Editing a nanobody against PRTRC system protein E

The target is PRTRC system protein E from Bryobacterales: MDLKVYYQKLRETEGAISEPFVVIISLPTPDGGRAGLAAEAPKEVAARMIVNGRARLATEEEAEQFREATARAQRAAEEAALAERIQVTVVTEAEAKKGQGGPQAIRGK

The starting binder is a nanobody, numbered sequentially along its chain: QVQLQESGGGLVQPGGSLRLSCAASGSTISTYTVGWYRQPPGKQREWVATIITSTVQQYADSVKGRFAISRDNAKNTVYLQMNDLKPEDTAVYYCNAHRGSADSWGQGTQVTVSS

Predicted starting complex, target first:
Amino acid sequence: MDLKVYYQKLRETEGAISEPFVVIISLPTPDGGRAGLAAEAPKEVAARMIVNGRARLATEEEAEQFREATARAQRAAEEAALAERIQVTVVTEAEAKKGQGGPQAIRGK
Amino acid sequence: QVQLQESGGGLVQPGGSLRLSCAASGSTISTYTVGWYRQPPGKQREWVATIITSTVQQYADSVKGRFAISRDNAKNTVYLQMNDLKPEDTAVYYCNAHRGSADSWGQGTQVTVSS
């Protein structure tokens, strides 16, 4: 490919992307890159990958599915992290109360 | 919500090297698309490099072959290795982490390439 034609296509492709970040879908490549993987990329990256034949823009439905799944995973991770912090706090308070006033317990395994 | 802190900037002679670090806290960096951007003196911020996965990286043409972006998930840190530095690489460098509606930026680290 002529470098002039390449940079023209790159500018056109990037200019057609109005959002700073977009969802892209990977395409199969001769080097064995996996197809069908979704990722969110800045428009500069998306344009390069599209022109190089490594990705395509996600459809609006594909983009919404990807962003919704990502948001769900983030919320689940945040809830799990919060639950772990609560568990640590409760155990620490119970241990402190036992140390202050409880009878000494023998621990065996 | 991820918090980002850049480090590793400084003054270096042309042809020198620096490694920038973007340390993340509050969330796992590997779930984000992470990029480096730079703002040269008196110019608009421009894209430098992005890492999507350990095997998917892209670079601006001005830095391709000289800069390398990488991620160390064990340290929750993204790096920018900068080799063969030139005066035109002088800028404040920013790390960005983006995931859906979450968009986080670090404070920036100054890189000055001067003889």

All structures and binding effects here are computed predictions, not measurements.

1. Problem: In the model, do the binder edits Thr33 to Ile and Val56 to Ile tighten or loosen the complex? Solution: They loosen the modelled complex greatly, so the starting design stays. Thr33 in CDR1 hydrogen-bonds to the backbone of target Glu40, and Val56 in CDR2 rests against target Met49. The variant has no reliable pose. Isoleucine lacks threonine's hydroxyl, a possible cause, but the edits cannot be judged separately.

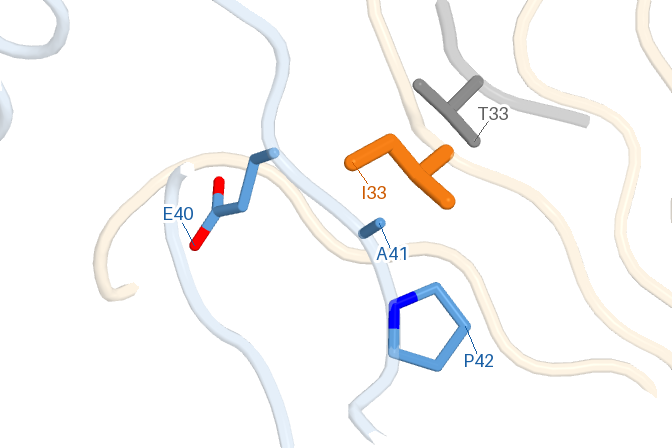
Binder Thr33 to Ile near target Glu40, Ala41 and Pro42, with the old side chain gray, the new one orange and target residues blue. These views use one predicted model apiece and draw its polar contacts as dashes; a bond that most other predictions lack is treated as absent in the text.

2. Problem: Does changing binder Gln57 to Pro and Asp103 to Glu hurt predicted binding? Solution: Yes, severely, and both edits are dropped. Gln57 in CDR2 has no consistent target contact, and Asp103 in CDR3 only grazes target Phe21, yet the variant cannot be placed with confidence. Contacts do not explain this, though proline might distort the backbone.

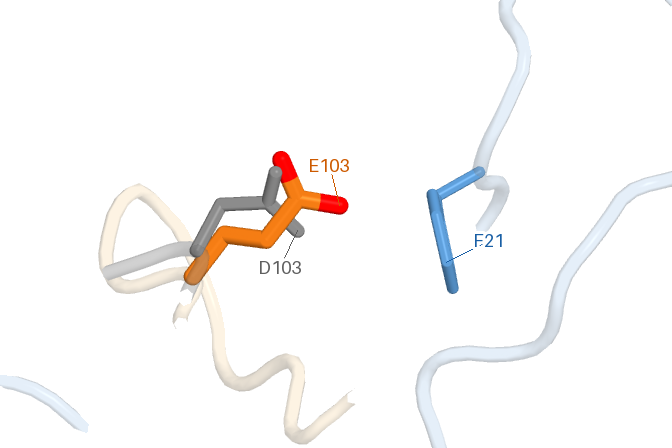
Binder Asp103 to Glu beside target Phe21.

3. Problem: Is the nanobody predicted to bind better with Val56 to Thr? Solution: Yes, better, and this becomes the best design so far. Position 56 gives up its packing against target Met49, while in CDR1, Ser27 gains a hydrogen bond to target Glu78 and Thr28 bonds to target Gln74. Threonine keeps valine's branched shape but is more polar, which may suit a partly exposed site.

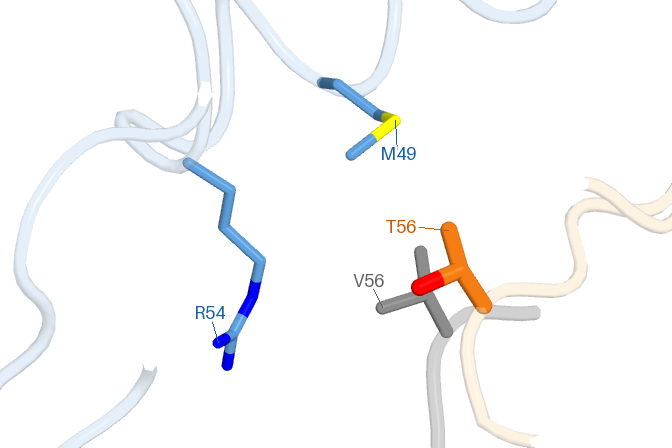
Binder Val56 to Thr with target Met49 and Arg54.

4. Problem: Would Arg99 to Val likely compromise the binder's hold? Solution: Unlikely; the predicted hold stays about the same, and Arg99 is retained. This CDR3 arginine lies against Thr70 and Gln74 on a target helix, whereas valine reaches only Thr70. Binder Ser27 and Thr28 also lose hydrogen bonds to that helix, suggesting that neither those bonds nor the positive charge is essential.

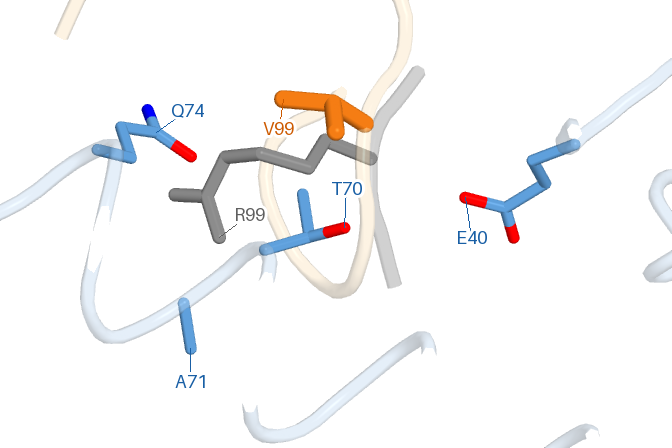
Binder Arg99 to Val with target Glu40, Thr70, Ala71 and Gln74.

5. Problem: If we swap in Thr56 to Ala, does the modelled binder hold on any differently? Solution: Yes, it loses much of its predicted hold, so Thr56 stays. Neither residue steadily touches the target here, leaving the loss unexplained by contacts. A branched side chain may support the shape of CDR2 in a way alanine cannot.

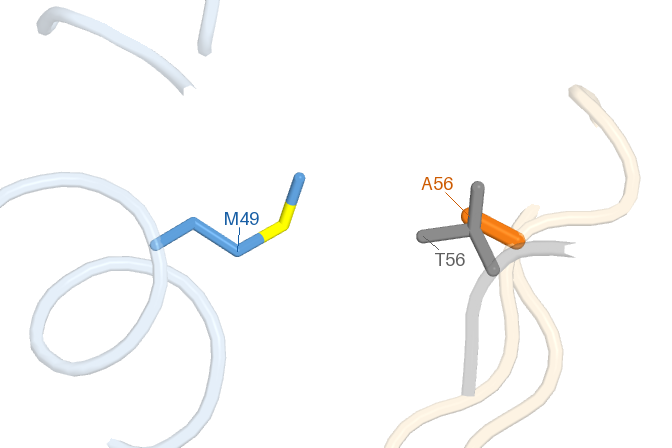
Binder Thr56 to Ala near target Met49.

6. Problem: Does the variant with binder Ile52 to Leu retain, exceed or fall short of the predicted binding of the best design so far? Solution: It exceeds it and is carried forward. In CDR2, isoleucine meets only target Ala39, while leucine also reaches Ala41 and Met49. Moving the branch outward probably fits this nonpolar patch better. Elsewhere, binder Ser54 meets target Leu37 and binder Arg99 bonds to target Gln74, while binder Ser27 and Thr28 lose hydrogen bonds.

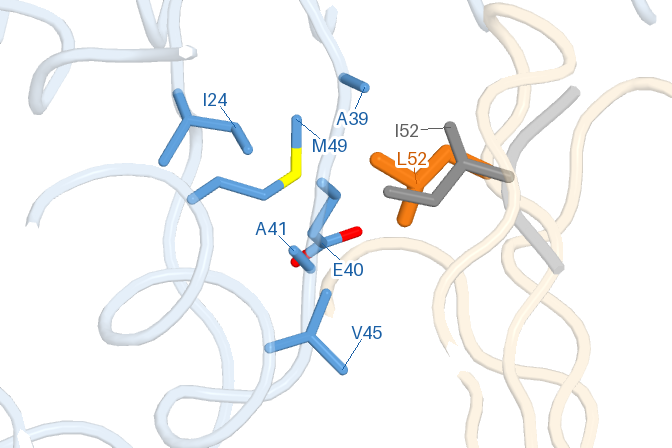
Binder Ile52 to Leu among target Ile24, Ala39, Ala41, Val45 and Met49.

7. Problem: Does binder Ser27 to Met tighten or loosen the computed complex? Solution: It loosens it, and Ser27 stays. This CDR1 serine hydrogen-bonds to target Gln74, whereas methionine finds no stable partner. A small polar group seems better suited beside this polar stretch of helix, even though binder Thr50 gains contact with target Pro42.

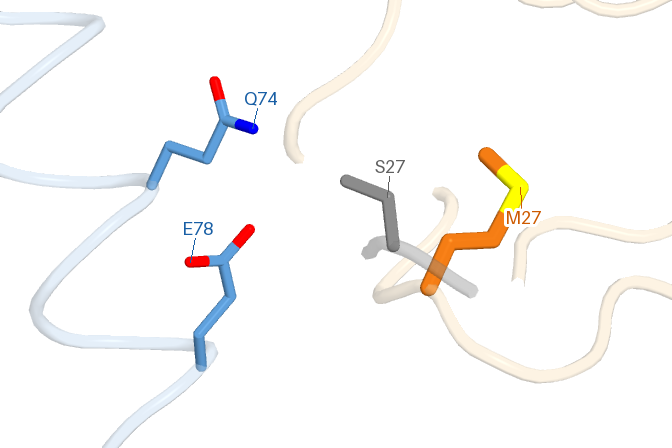
Binder Ser27 to Met with target Gln74 and Glu78.

8. Problem: Does Thr53 to Ser hurt the nanobody's predicted binding? Solution: No, it is essentially unchanged, and the edit is not kept. Thr53 in CDR2 only brushes target Ala38, Ala39 and Phe66, and serine makes no lasting contact, so the methyl group appears to matter little. Binder Ser27 and Thr28 regain bonds to the target as binder Ser54 and Arg99 lose contacts, perhaps an even trade.

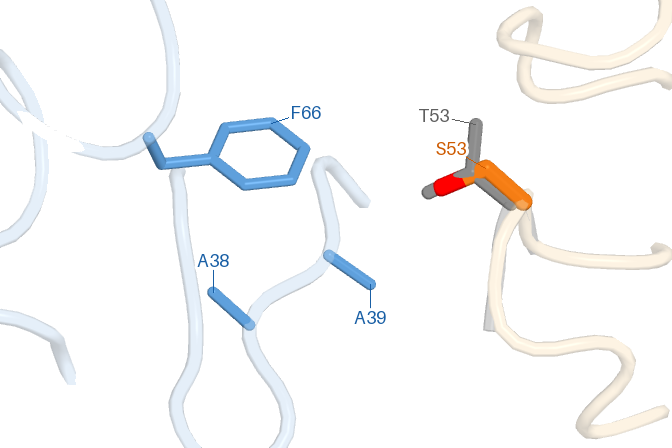
Binder Thr53 to Ser with target Ala38, Ala39 and Phe66.

9. Problem: Is the nanobody expected to bind better with His98 to Tyr? Solution: No, far worse, so His98 remains. Histidine in CDR3 sits against target Phe21. Tyrosine touches both Phe21 and Glu40 of the target, but binder Thr31 loses its hydrogen bond to target Gln74. The longer ring may push neighbouring loops out of position.

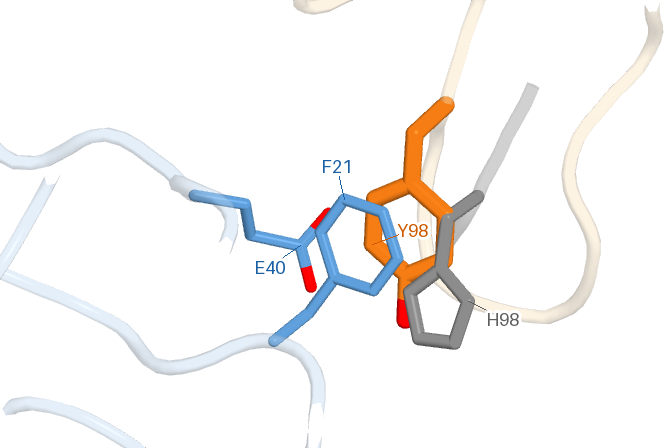
Binder His98 to Tyr with target Phe21 and Glu40.

10. Problem: Would His98 to Trp likely compromise the binder's hold? Solution: Yes, the predicted hold weakens sharply, and the edit is rejected. Histidine's contact with target Phe21 gives way to a complex with no dependable arrangement. Together with the tyrosine result, this suggests that the site has little room for a larger ring.

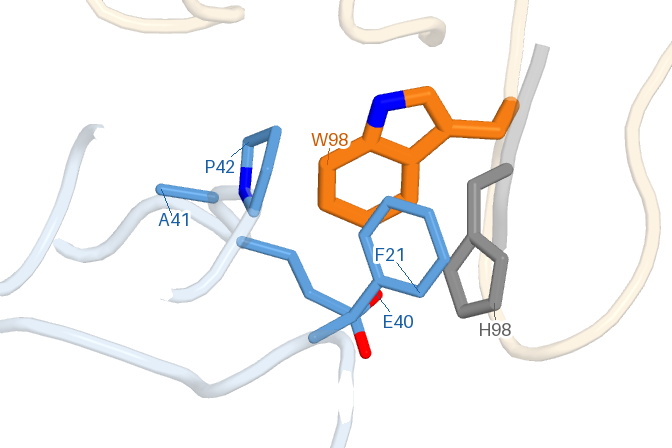
Binder His98 to Trp with target Phe21, Glu40, Ala41 and Pro42.

11. Problem: With Thr33 to Trp and Leu52 to Val swapped in, does the modelled binder hold on any differently? Solution: Yes, far more weakly, and neither edit is kept. The model cannot settle on a pose. Tryptophan removes the hydroxyl suited to the backbone of target Glu40, and valine may be too short to span target Ala39, Ala41 and Met49. Either could be responsible.

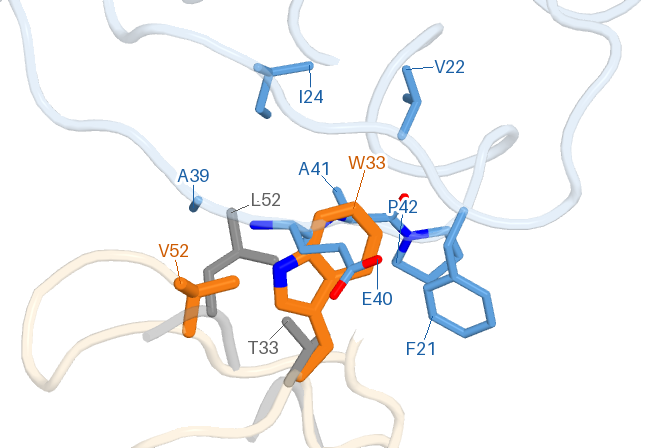
Binder Thr33 to Trp and Leu52 to Val, laid onto the earlier design's pose, with target Phe21, Ala39, Glu40 and Ala41.

12. Problem: With Thr33 to Ser and Thr50 to Lys, does the binder retain, exceed or fall short of the predicted binding of the best design so far? Solution: It falls far short, so both threonines stay. No trustworthy pose emerges. Serine could in principle preserve the bond to target Glu40, while lysine puts a long, charged chain where Thr50 of CDR2 meets nonpolar target Val45. That mismatch is a plausible cause, but it is not tested alone.

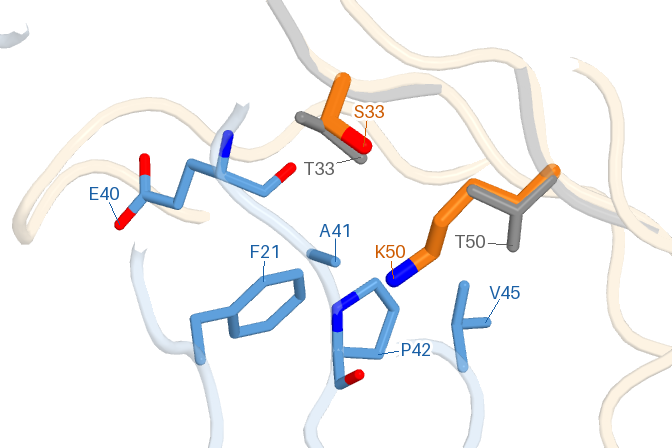
Binder Thr33 to Ser and Thr50 to Lys, laid onto the earlier design's pose, with target Glu40, Pro42 and Val45.

13. Problem: In the model, do binder Arg99 to Gly and Ser101 to Gln tighten or loosen the complex? Solution: They tighten it, and both CDR3 edits join the best design so far. Arginine's packing and hydrogen bond give way to glycine's faint contact with target Glu40, Thr70 and Gln74. Binder Gln101 skims Gln74, where serine had no regular contact. Binder Tyr32 now leans on target Gln74, and the backbones of binder Gln1 and Thr31 bond to target Glu78 and Gln74, respectively. Earlier bonds from binder Ser27, Thr31 and Gly100 disappear. Less bulk may let the helix settle against CDR1, though neither edit alone can be credited.

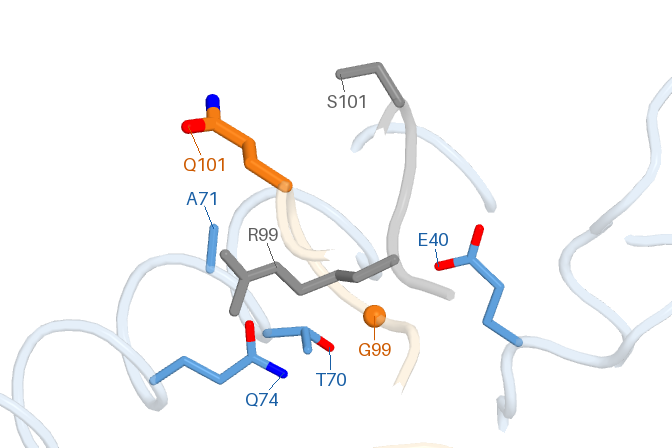
Binder Arg99 to Gly and Ser101 to Gln with target Glu40, Thr70, Ala71 and Gln74.

14. Problem: Does changing binder Thr33 to Val and Asn96 to Lys hurt predicted binding? Solution: Yes, greatly, and both edits are discarded. The variant's placement is uncertain. Valine mimics threonine's shape but its side chain cannot bond to the backbone of target Glu40. Lysine adds length and charge where Asn96 of CDR3 lightly touches target Phe21. Either or both may matter.

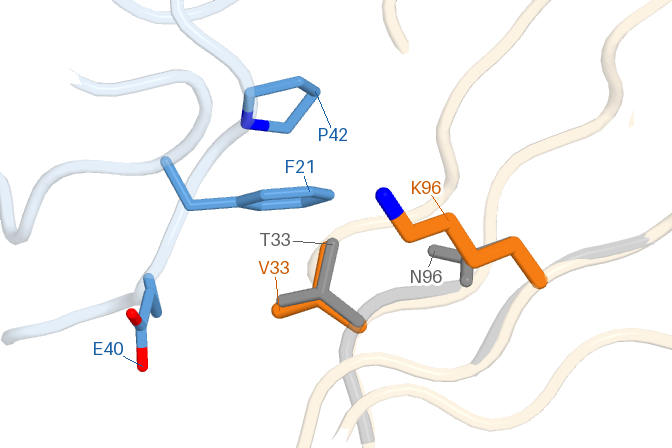
Binder Thr33 to Val and Asn96 to Lys, laid onto the earlier design's pose, with target Phe21, Glu40 and Pro42.

15. Problem: Is the nanobody predicted to bind better with Gly99 to Leu? Solution: No, worse, so Gly99 stays. Leucine packs against target Thr70, which glycine only grazes, and binder Gly100 regains its bond to target Glu40. However, the backbone bond from binder Thr31 to target Gln74 is lost. Bulk here may hold the helix away from CDR1.

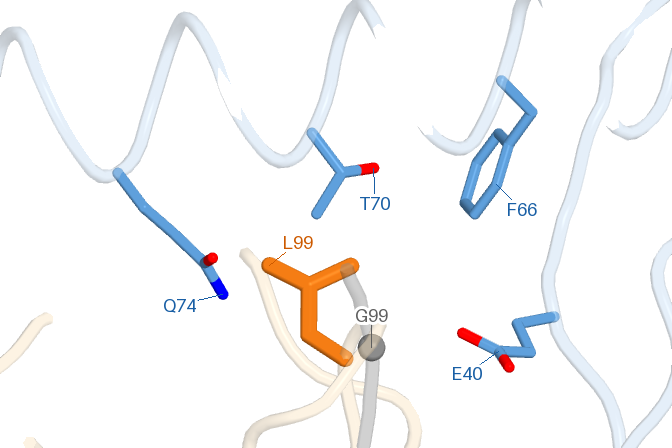
Binder Gly99 to Leu with target Glu40, Phe66, Thr70 and Gln74.

16. Problem: Would Gly26 to Asp likely compromise the binder's hold? Solution: Yes, the predicted hold weakens, and Gly26 is kept. This CDR1 glycine just reaches target Glu78 and Ala81. Aspartate makes no persistent contact, and the backbone bonds from binder Gln1 and Thr31 vanish. Repulsion from target Glu78 or reduced loop flexibility could explain this.

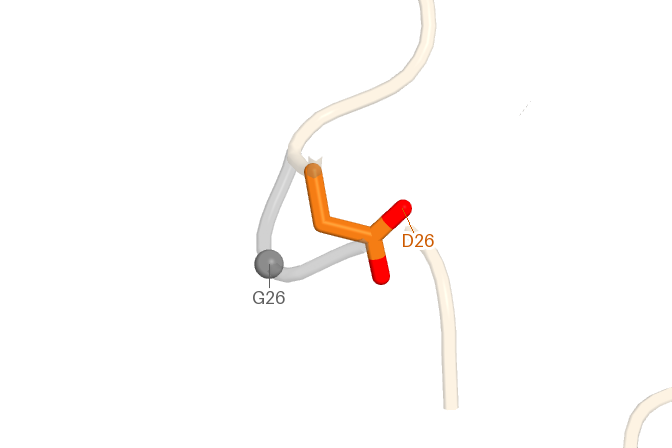
Binder Gly26 to Asp, with no target residue close enough to be drawn.

17. Problem: If we swap in Thr50 to Trp, does the modelled binder hold on any differently? Solution: Yes, less well, so Thr50 stays. Tryptophan keeps threonine's contacts with target Pro42 and Val45 and adds Phe21, but binder Leu52 loses contact with target Val45. The large ring may crowd a neighbour that already fits.

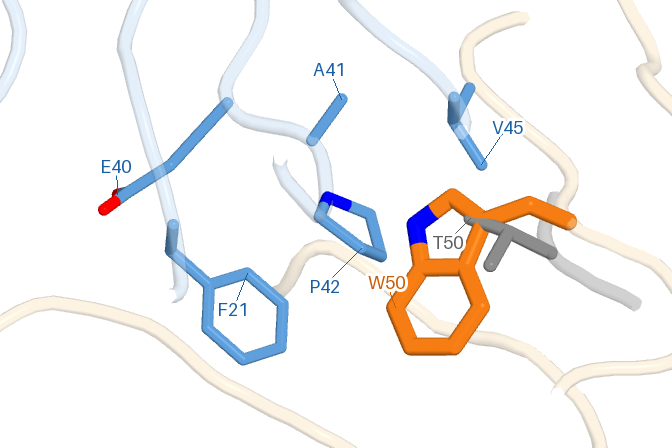
Binder Thr50 to Trp with target Phe21, Pro42 and Val45.

The best design overall carries Ile52 to Leu, Val56 to Thr, Arg99 to Gly and Ser101 to Gln. Its interface is modelled with confidence, and it is predicted to bind far better than the start.

Its sequence is: QVQLQESGGGLVQPGGSLRLSCAASGSTISTYTVGWYRQPPGKQREWVATILTSTTQQYADSVKGRFAISRDNAKNTVYLQMNDLKPEDTAVYYCNAHGGQADSWGQGTQVTVSS

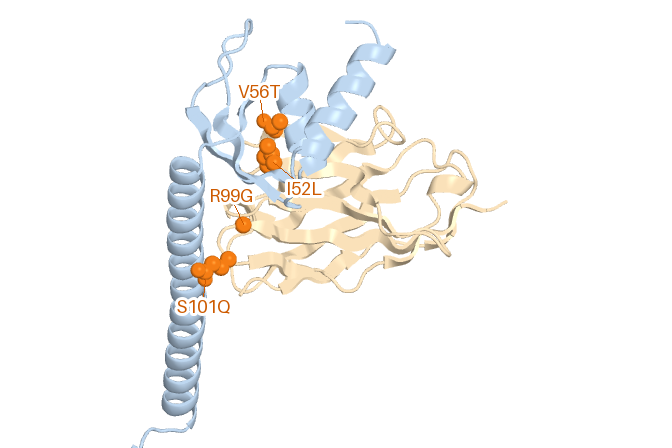
The whole final complex, with the target pale blue, the binder pale orange and side chains that differ from the start as orange spheres.

The predictions favor a binder that covers the target's nonpolar patch of Ala39, Ala41, Pro42, Val45 and Met49 with moderately sized, uncharged side chains: Leu52, Thr50, Gln58 and Thr56, which touches Met49 in the final model. Binder Trp47 lies on target Glu44, Val45 and Arg48, while binder Asp61 bonds to target Tyr7 and forms a salt bridge with Arg48; neither is tested by an edit.

At target Phe21 and Glu40, the models favor the binder's compact His98 ring and probably its Thr33 hydroxyl, although Thr33 is never edited alone. Along the target helix bearing Gln74 and Glu78, they favor backbone hydrogen bonds and packing by binder Tyr32, with glycine at binder positions 26 and 99 and serine at 27. They disfavor larger rings at binder positions 50 and 98, alanine at 56, aspartate at 26, methionine at 27 and leucine at 99, even where the new side chain adds a contact.